Mutating a minibinder against a Cognatishimia STAS domain-containing protein

The target is a STAS domain-containing protein from Cognatishimia.

Target sequence: MPRILYNLPEHNVLFARCFGQVSPDDVIDWHLDSQITQTAKFGFLTVIDLSEVTGTDMTFDDLNSIHARLVRHYGPRRQKLTIFLYAPDDLTFGMTRILQSMSTMTDHVNVQVFRDCEALNSILPEVGKSLCELRTSLHENC

Starting binder: GVLSIDNPDEFKKELRKRFKEEMAKRFGDTPEEGDRIFDVAYKMFERSKSFDPSNKEHMQFMHDMVVN

This is the structural model for those sequences.
């Protein structure tokens, strides 16, 4: 999955801008890059922008496998993963709602899904920008 | 709960109804949003190598992943 990663260390936030085709192998590879995630402070927040995703070949088995790997990685470490997903399109909204539903089955993964990029301003107040503003700023600096 | 519907089309219709009710309960989704989410979820189940829509246990598993 094509993506651009922005590390915002003052806020303990990892921001990912994803675009193109979502593939289960790409999602798994990114999450297994534990060097990035282990250098963040305990309780870091991951924000994923899916607004530029155009399609997926993911199956339910793929999503279930992704969720199982997240639980396997963070469960033994006593580390709760928090993921905010910006998914304004029906495809990505549906896919992320399924992942969110899976996450309610365990205490290890907290998934929140947003259709409106203005909604994240209340969650990221120390950044001082809405998700809409942050996306614009980060997009222009690439 | 267990769905006891033998007709696959009626099973899918009942599954959609329960799915929409659960999405509304858990997340406040409208019925229209629930329909769109169900369509995505059902397509993902259909793409699964292990999924068989004529198998009641597979359909019950899909229900349990979302409703329970």

All structures and outcomes here are computer predictions, and none has been confirmed by experiment.

Design 1. E22L replaces an acidic residue in the binder's first helix. The starting binder cannot be placed reliably on the target, so Glu22 has no assignable partners. The mutation is predicted to be neutral. Placement stays uncertain, and the start remains the running best.

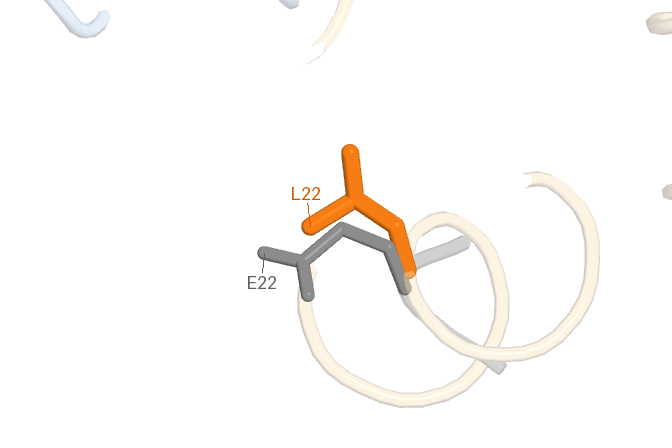
E22L, with no target residue near enough to draw; close-ups show old side chains in gray, new ones in orange and target residues in blue. Dashes in these pictures mark polar contacts in a single prediction; some don't hold up in repeat predictions, and the text doesn't count them.

Design 2. M44Y and F61Q change the binder's second and third helices, where neither original residue has established contacts. Predicted binding is reduced. No dependable binding mode appears, and the two effects cannot be separated.

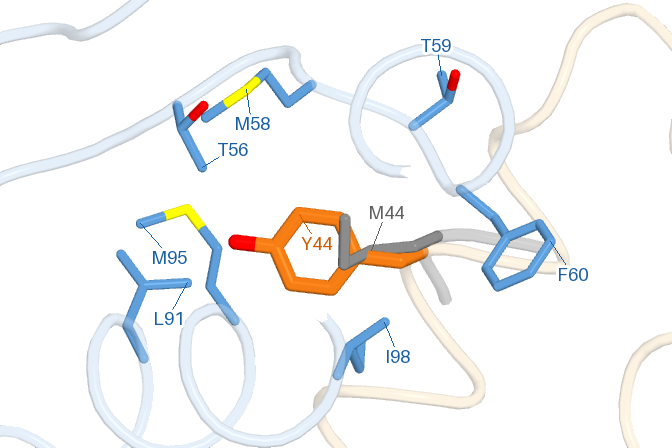
M44Y with target residues including Met58, Phe60, Met95 and Ile98.

Design 3. I37G removes a side chain from the second helix, and M65Q makes the third more polar; the old partners are unknown. The pair is computed to be unfavorable. Glycine may weaken the helix, but the still unresolved complex cannot confirm this.

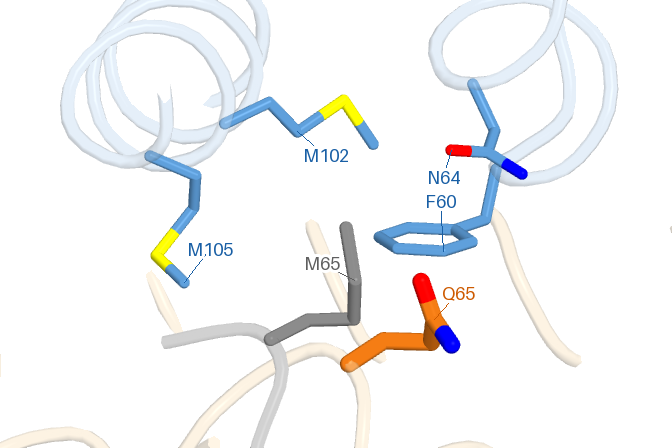
M65Q with target Phe60, Asn64, Met102 and Met105.

Design 4. R47Y exchanges a second-helix arginine, with no defined partner, for an aromatic residue. The mutation is predicted to diminish binding. There are no trustworthy contacts to explain why.

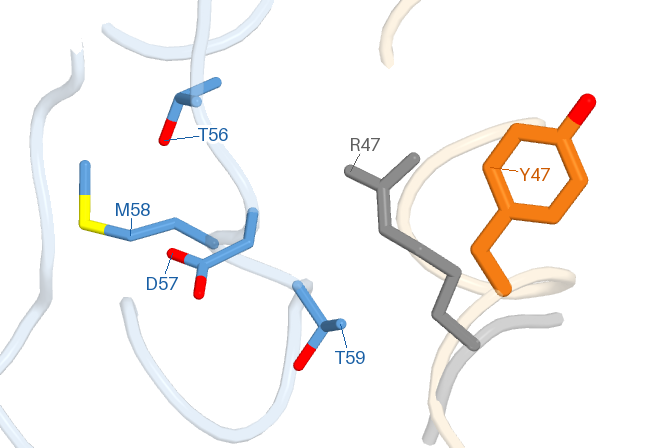
R47Y with target Thr56, Asp57, Met58 and Thr59.

Design 5. R47K keeps a positive charge, while M65I introduces a branched hydrophobic side chain; both old residues lack known contacts. Predicted binding is essentially unchanged. The binder's position remains unsettled, and neither mutation is kept.

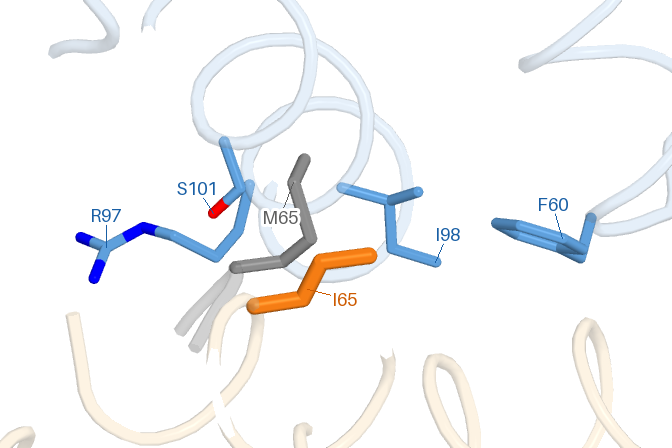
M65I with target Phe60, Arg97, Ile98 and Ser101, the old binder superimposed on the new pose.

Design 6. R26Y and F45Y put tyrosines into the first and second helices, at sites with no assigned partners. Together they are predicted to be deleterious. Without a credible complex, neither can be singled out.

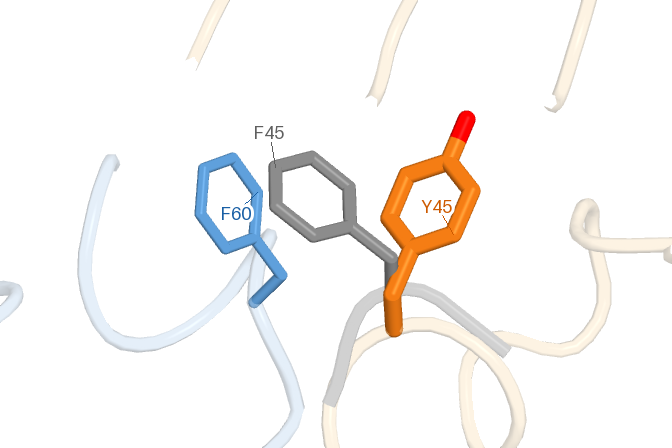
F45Y with target Phe60.

Design 7. F45N and R47V shrink two second-helix residues whose contacts are undetermined. By the model, this design is less likely to bind. Both replacements suit helices less well, a possible cause that the uncertain structure cannot settle.

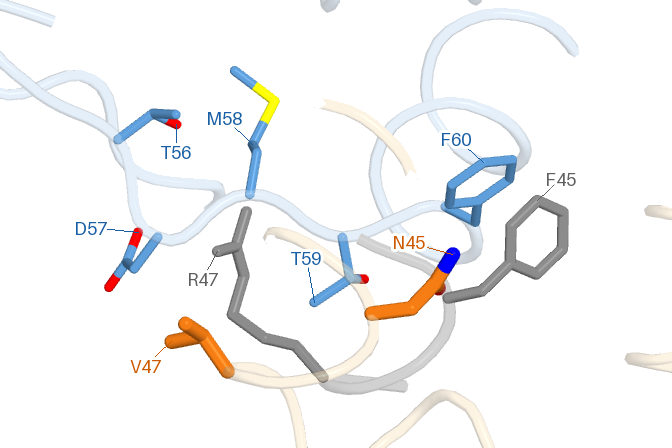
F45N and R47V with target Thr56 through Phe60.

Design 8. M65W puts a bulky ring system in place of the third-helix methionine, whose partners are undefined. The predicted effect is neutral. Added bulk yields no reliable placement, and the start is still the running best.

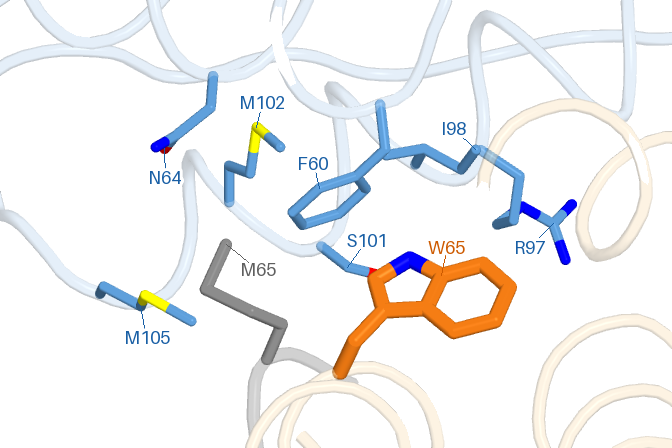
M65W with target residues including Phe60, Ile98, Met102 and Met105.

Design 9. R26E reverses a charge in the first helix and accompanies M65I in the third; neither old residue has known partners. Predicted binding is improved, and a defined complex emerges. Binder Glu26 forms a salt bridge with target Arg97. Binder Ile65 rests against target Phe60, Ile98 and Met105, and its backbone hydrogen-bonds to target Ser101. Charge pairing and hydrophobic burial plausibly both help, though this comparison cannot divide the credit. Both mutations enter the running best.

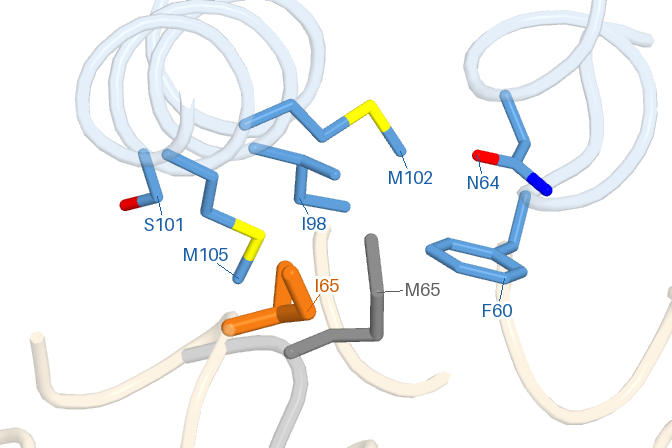
M65I with target residues including Phe60, Ile98, Ser101 and Met105.

Design 10. K49Y alters a binder loop residue whose backbone hydrogen-bonds to target Asp61. The mutation is computed to be strongly unfavorable, and the defined binding mode is lost. A backbone bond does not itself require lysine, so the cause may be a disturbed loop or the loss of positive charge near that aspartate.

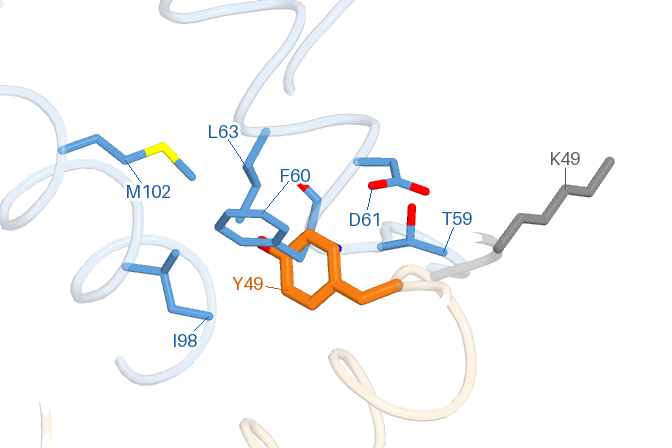
K49Y, overlaid on the earlier pose, with target residues including Thr59, Phe60 and Asp61.

Design 11. E26K reverses the charge of the binder residue paired with target Arg97. Predicted binding is reduced. Lys26 finds no lasting partner, and binder Met23 leaves target Phe93, although binder Ile65 gains target Met102. This single mutation supports a preference for an acid opposite Arg97, which would be expected to repel lysine and the original arginine alike. Glu26 stays.

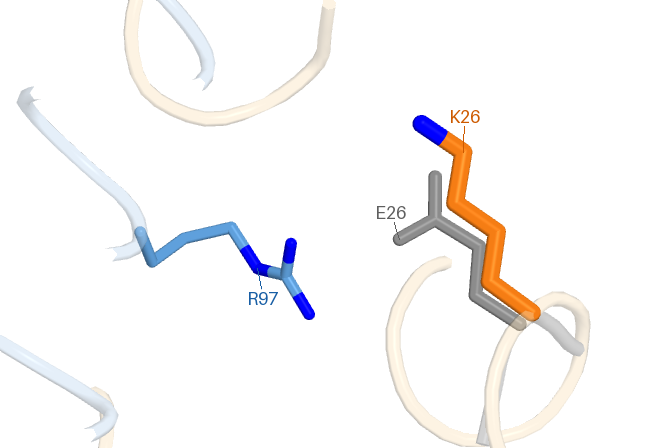
E26K with target Arg97.

Design 12. R36L replaces a second-helix arginine that lies against target Asp90 and forms a salt bridge with it. The mutation is predicted to be deleterious, and the binder can no longer be placed reliably. Leucine cannot pair with the acid, which probably contributes.

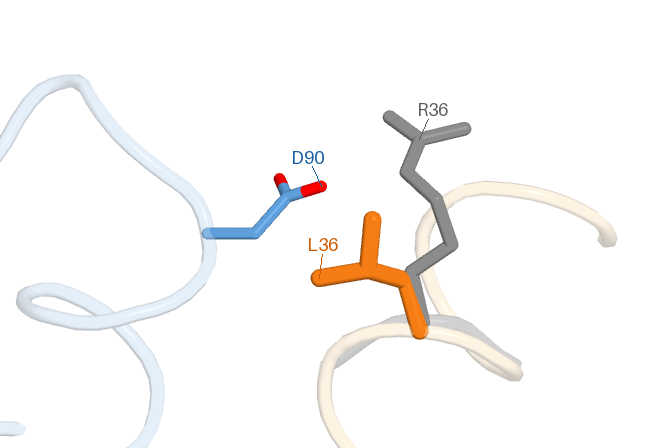
R36L, overlaid on the earlier pose, with target Asp90.

Design 13. R36H changes the same partner of target Asp90, and M44L comes with it. Binder Met44 touches target Met58, Thr59, Leu63, Met95 and Ile98, and shares a backbone-to-backbone hydrogen bond with target Phe60. Predicted binding is sharply reduced, with no dependable complex remaining. Histidine is shorter than arginine and mostly uncharged, while branched leucine may fit poorly where flexible methionine sits. Either or both could be responsible.

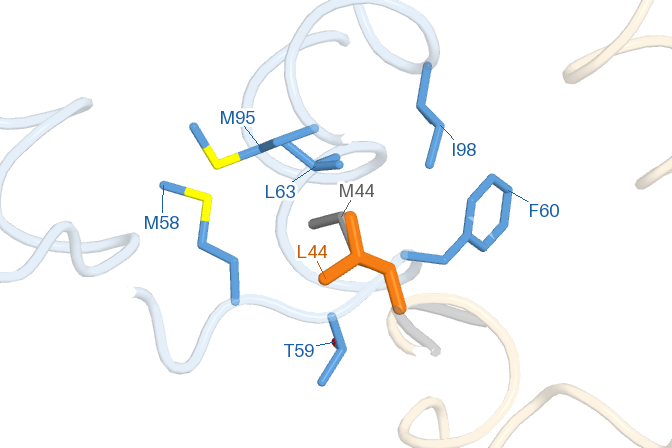
M44L with target residues including Met58, Leu63, Met95 and Ile98.

Design 14. R36I again replaces the partner of target Asp90. S48E changes a binder loop serine that touches target Asp61 and hydrogen-bonds to the backbone of target Phe60 and Asp61. The pair is predicted to be neutral, though the binder shifts. Ile36 contacts target Asp90 and Phe93. Glu48 keeps the bond to Phe60 and touches target Thr59 and Asp61, bringing like charges close. Binder Asp29 switches its salt bridge from target Arg115 to Arg97, binder Phe27 moves to target Thr104, and binder Glu33 replaces Met23 and Phe27 against target Phe93. These rearrangements may offset the lost Asp90 salt bridge, which is evidently dispensable in this setting. Design 9 remains the running best.

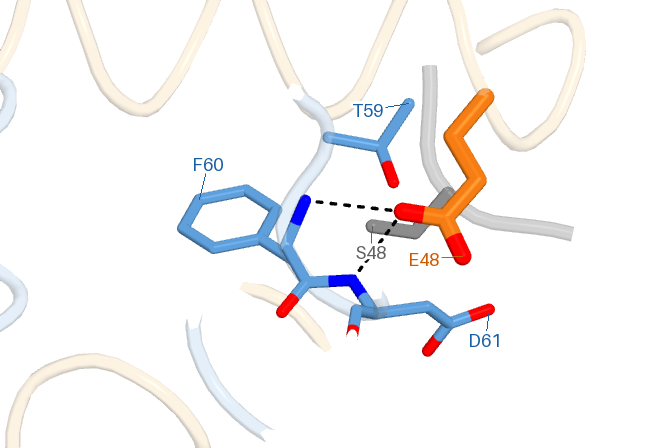
S48E with target Thr59, Phe60 and Asp61.

Design 15. F61Q, now alone, replaces a third-helix ring that leans on target Phe60. The mutation is predicted to boost binding. Gln61 only grazes target Phe60 and Asn64, while binder Glu26 gains a hydrogen bond to target Gln100. The local contacts do not explain the gain; removing the ring may let the binder settle differently. Design 2 carried this mutation with the opposite result, but alongside M44Y and in the starting sequence. Gln61 joins the running best.

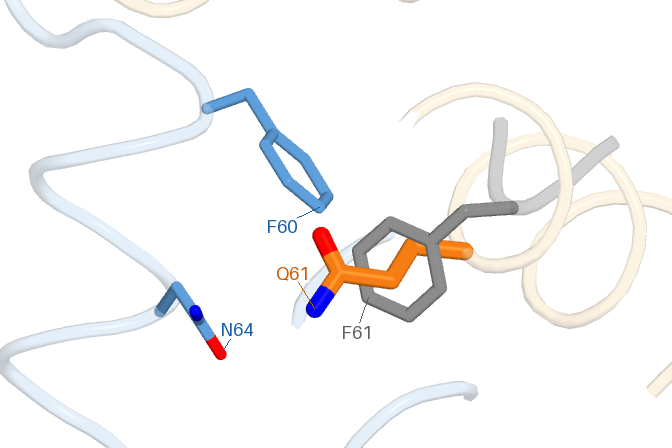
F61Q with target Phe60 and Asn64.

Design 16. A41V enlarges a second-helix residue that touches target Ile98. It is predicted to be strongly beneficial. Val41 keeps that contact and also reaches target Gly94. The backbone of binder Val66 gains a hydrogen bond to target Arg97, while binder Met44 loses target Leu63. Valine probably fills space left open over the glycine, which has no side chain. The mutation is kept.

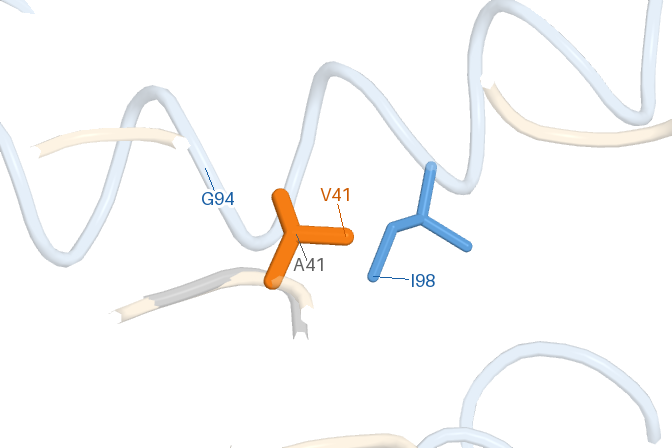
A41V with target Gly94 and Ile98.

Design 16 is the best overall. It carries R26E, A41V, F61Q and M65I, and has a confidently modelled interface and far better predicted binding than the start.

Final binder: GVLSIDNPDEFKKELRKRFKEEMAKEFGDTPEEGDRIFDVVYKMFERSKSFDPSNKEHMQQMHDIVVN

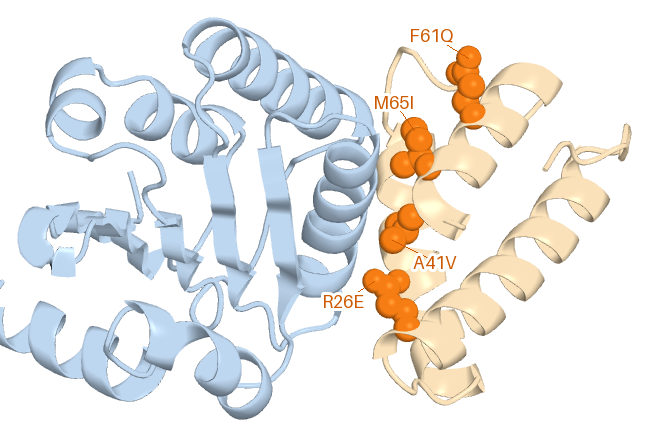
The final complex, with the target pale blue, the binder pale orange and side chains that differ from the start as orange spheres.

The predictions favor a hydrophobic center covering target Phe60, Gly94, Met95, Ile98 and Met105. On the binder, this means valine over alanine at 41, together with Met44, Phe45 and Ile65. Binder Phe27, Ile37 and Val40 extend the cover toward target Leu91 and Phe93. Of these positions, only 41 has its benefit isolated by a single mutation. Beside them, binder position 61 does better with glutamine than phenylalanine.

Around that center, the predictions favor complementary charges: binder Glu26 opposite target Arg97, Arg36 opposite target Asp90 and, with less direct evidence, Asp29 opposite target Arg115. Binder Arg47, Ser48, Lys49 and Ser50 supply hydrogen bonds to target Met58, Phe60 and Asp61, and this stretch appears best left intact. The predictions argue against a positive charge at binder position 26, tyrosine at 47 or 49, and leucine at 36. Replacing Met44 also warrants caution, although it was only tested alongside other mutations.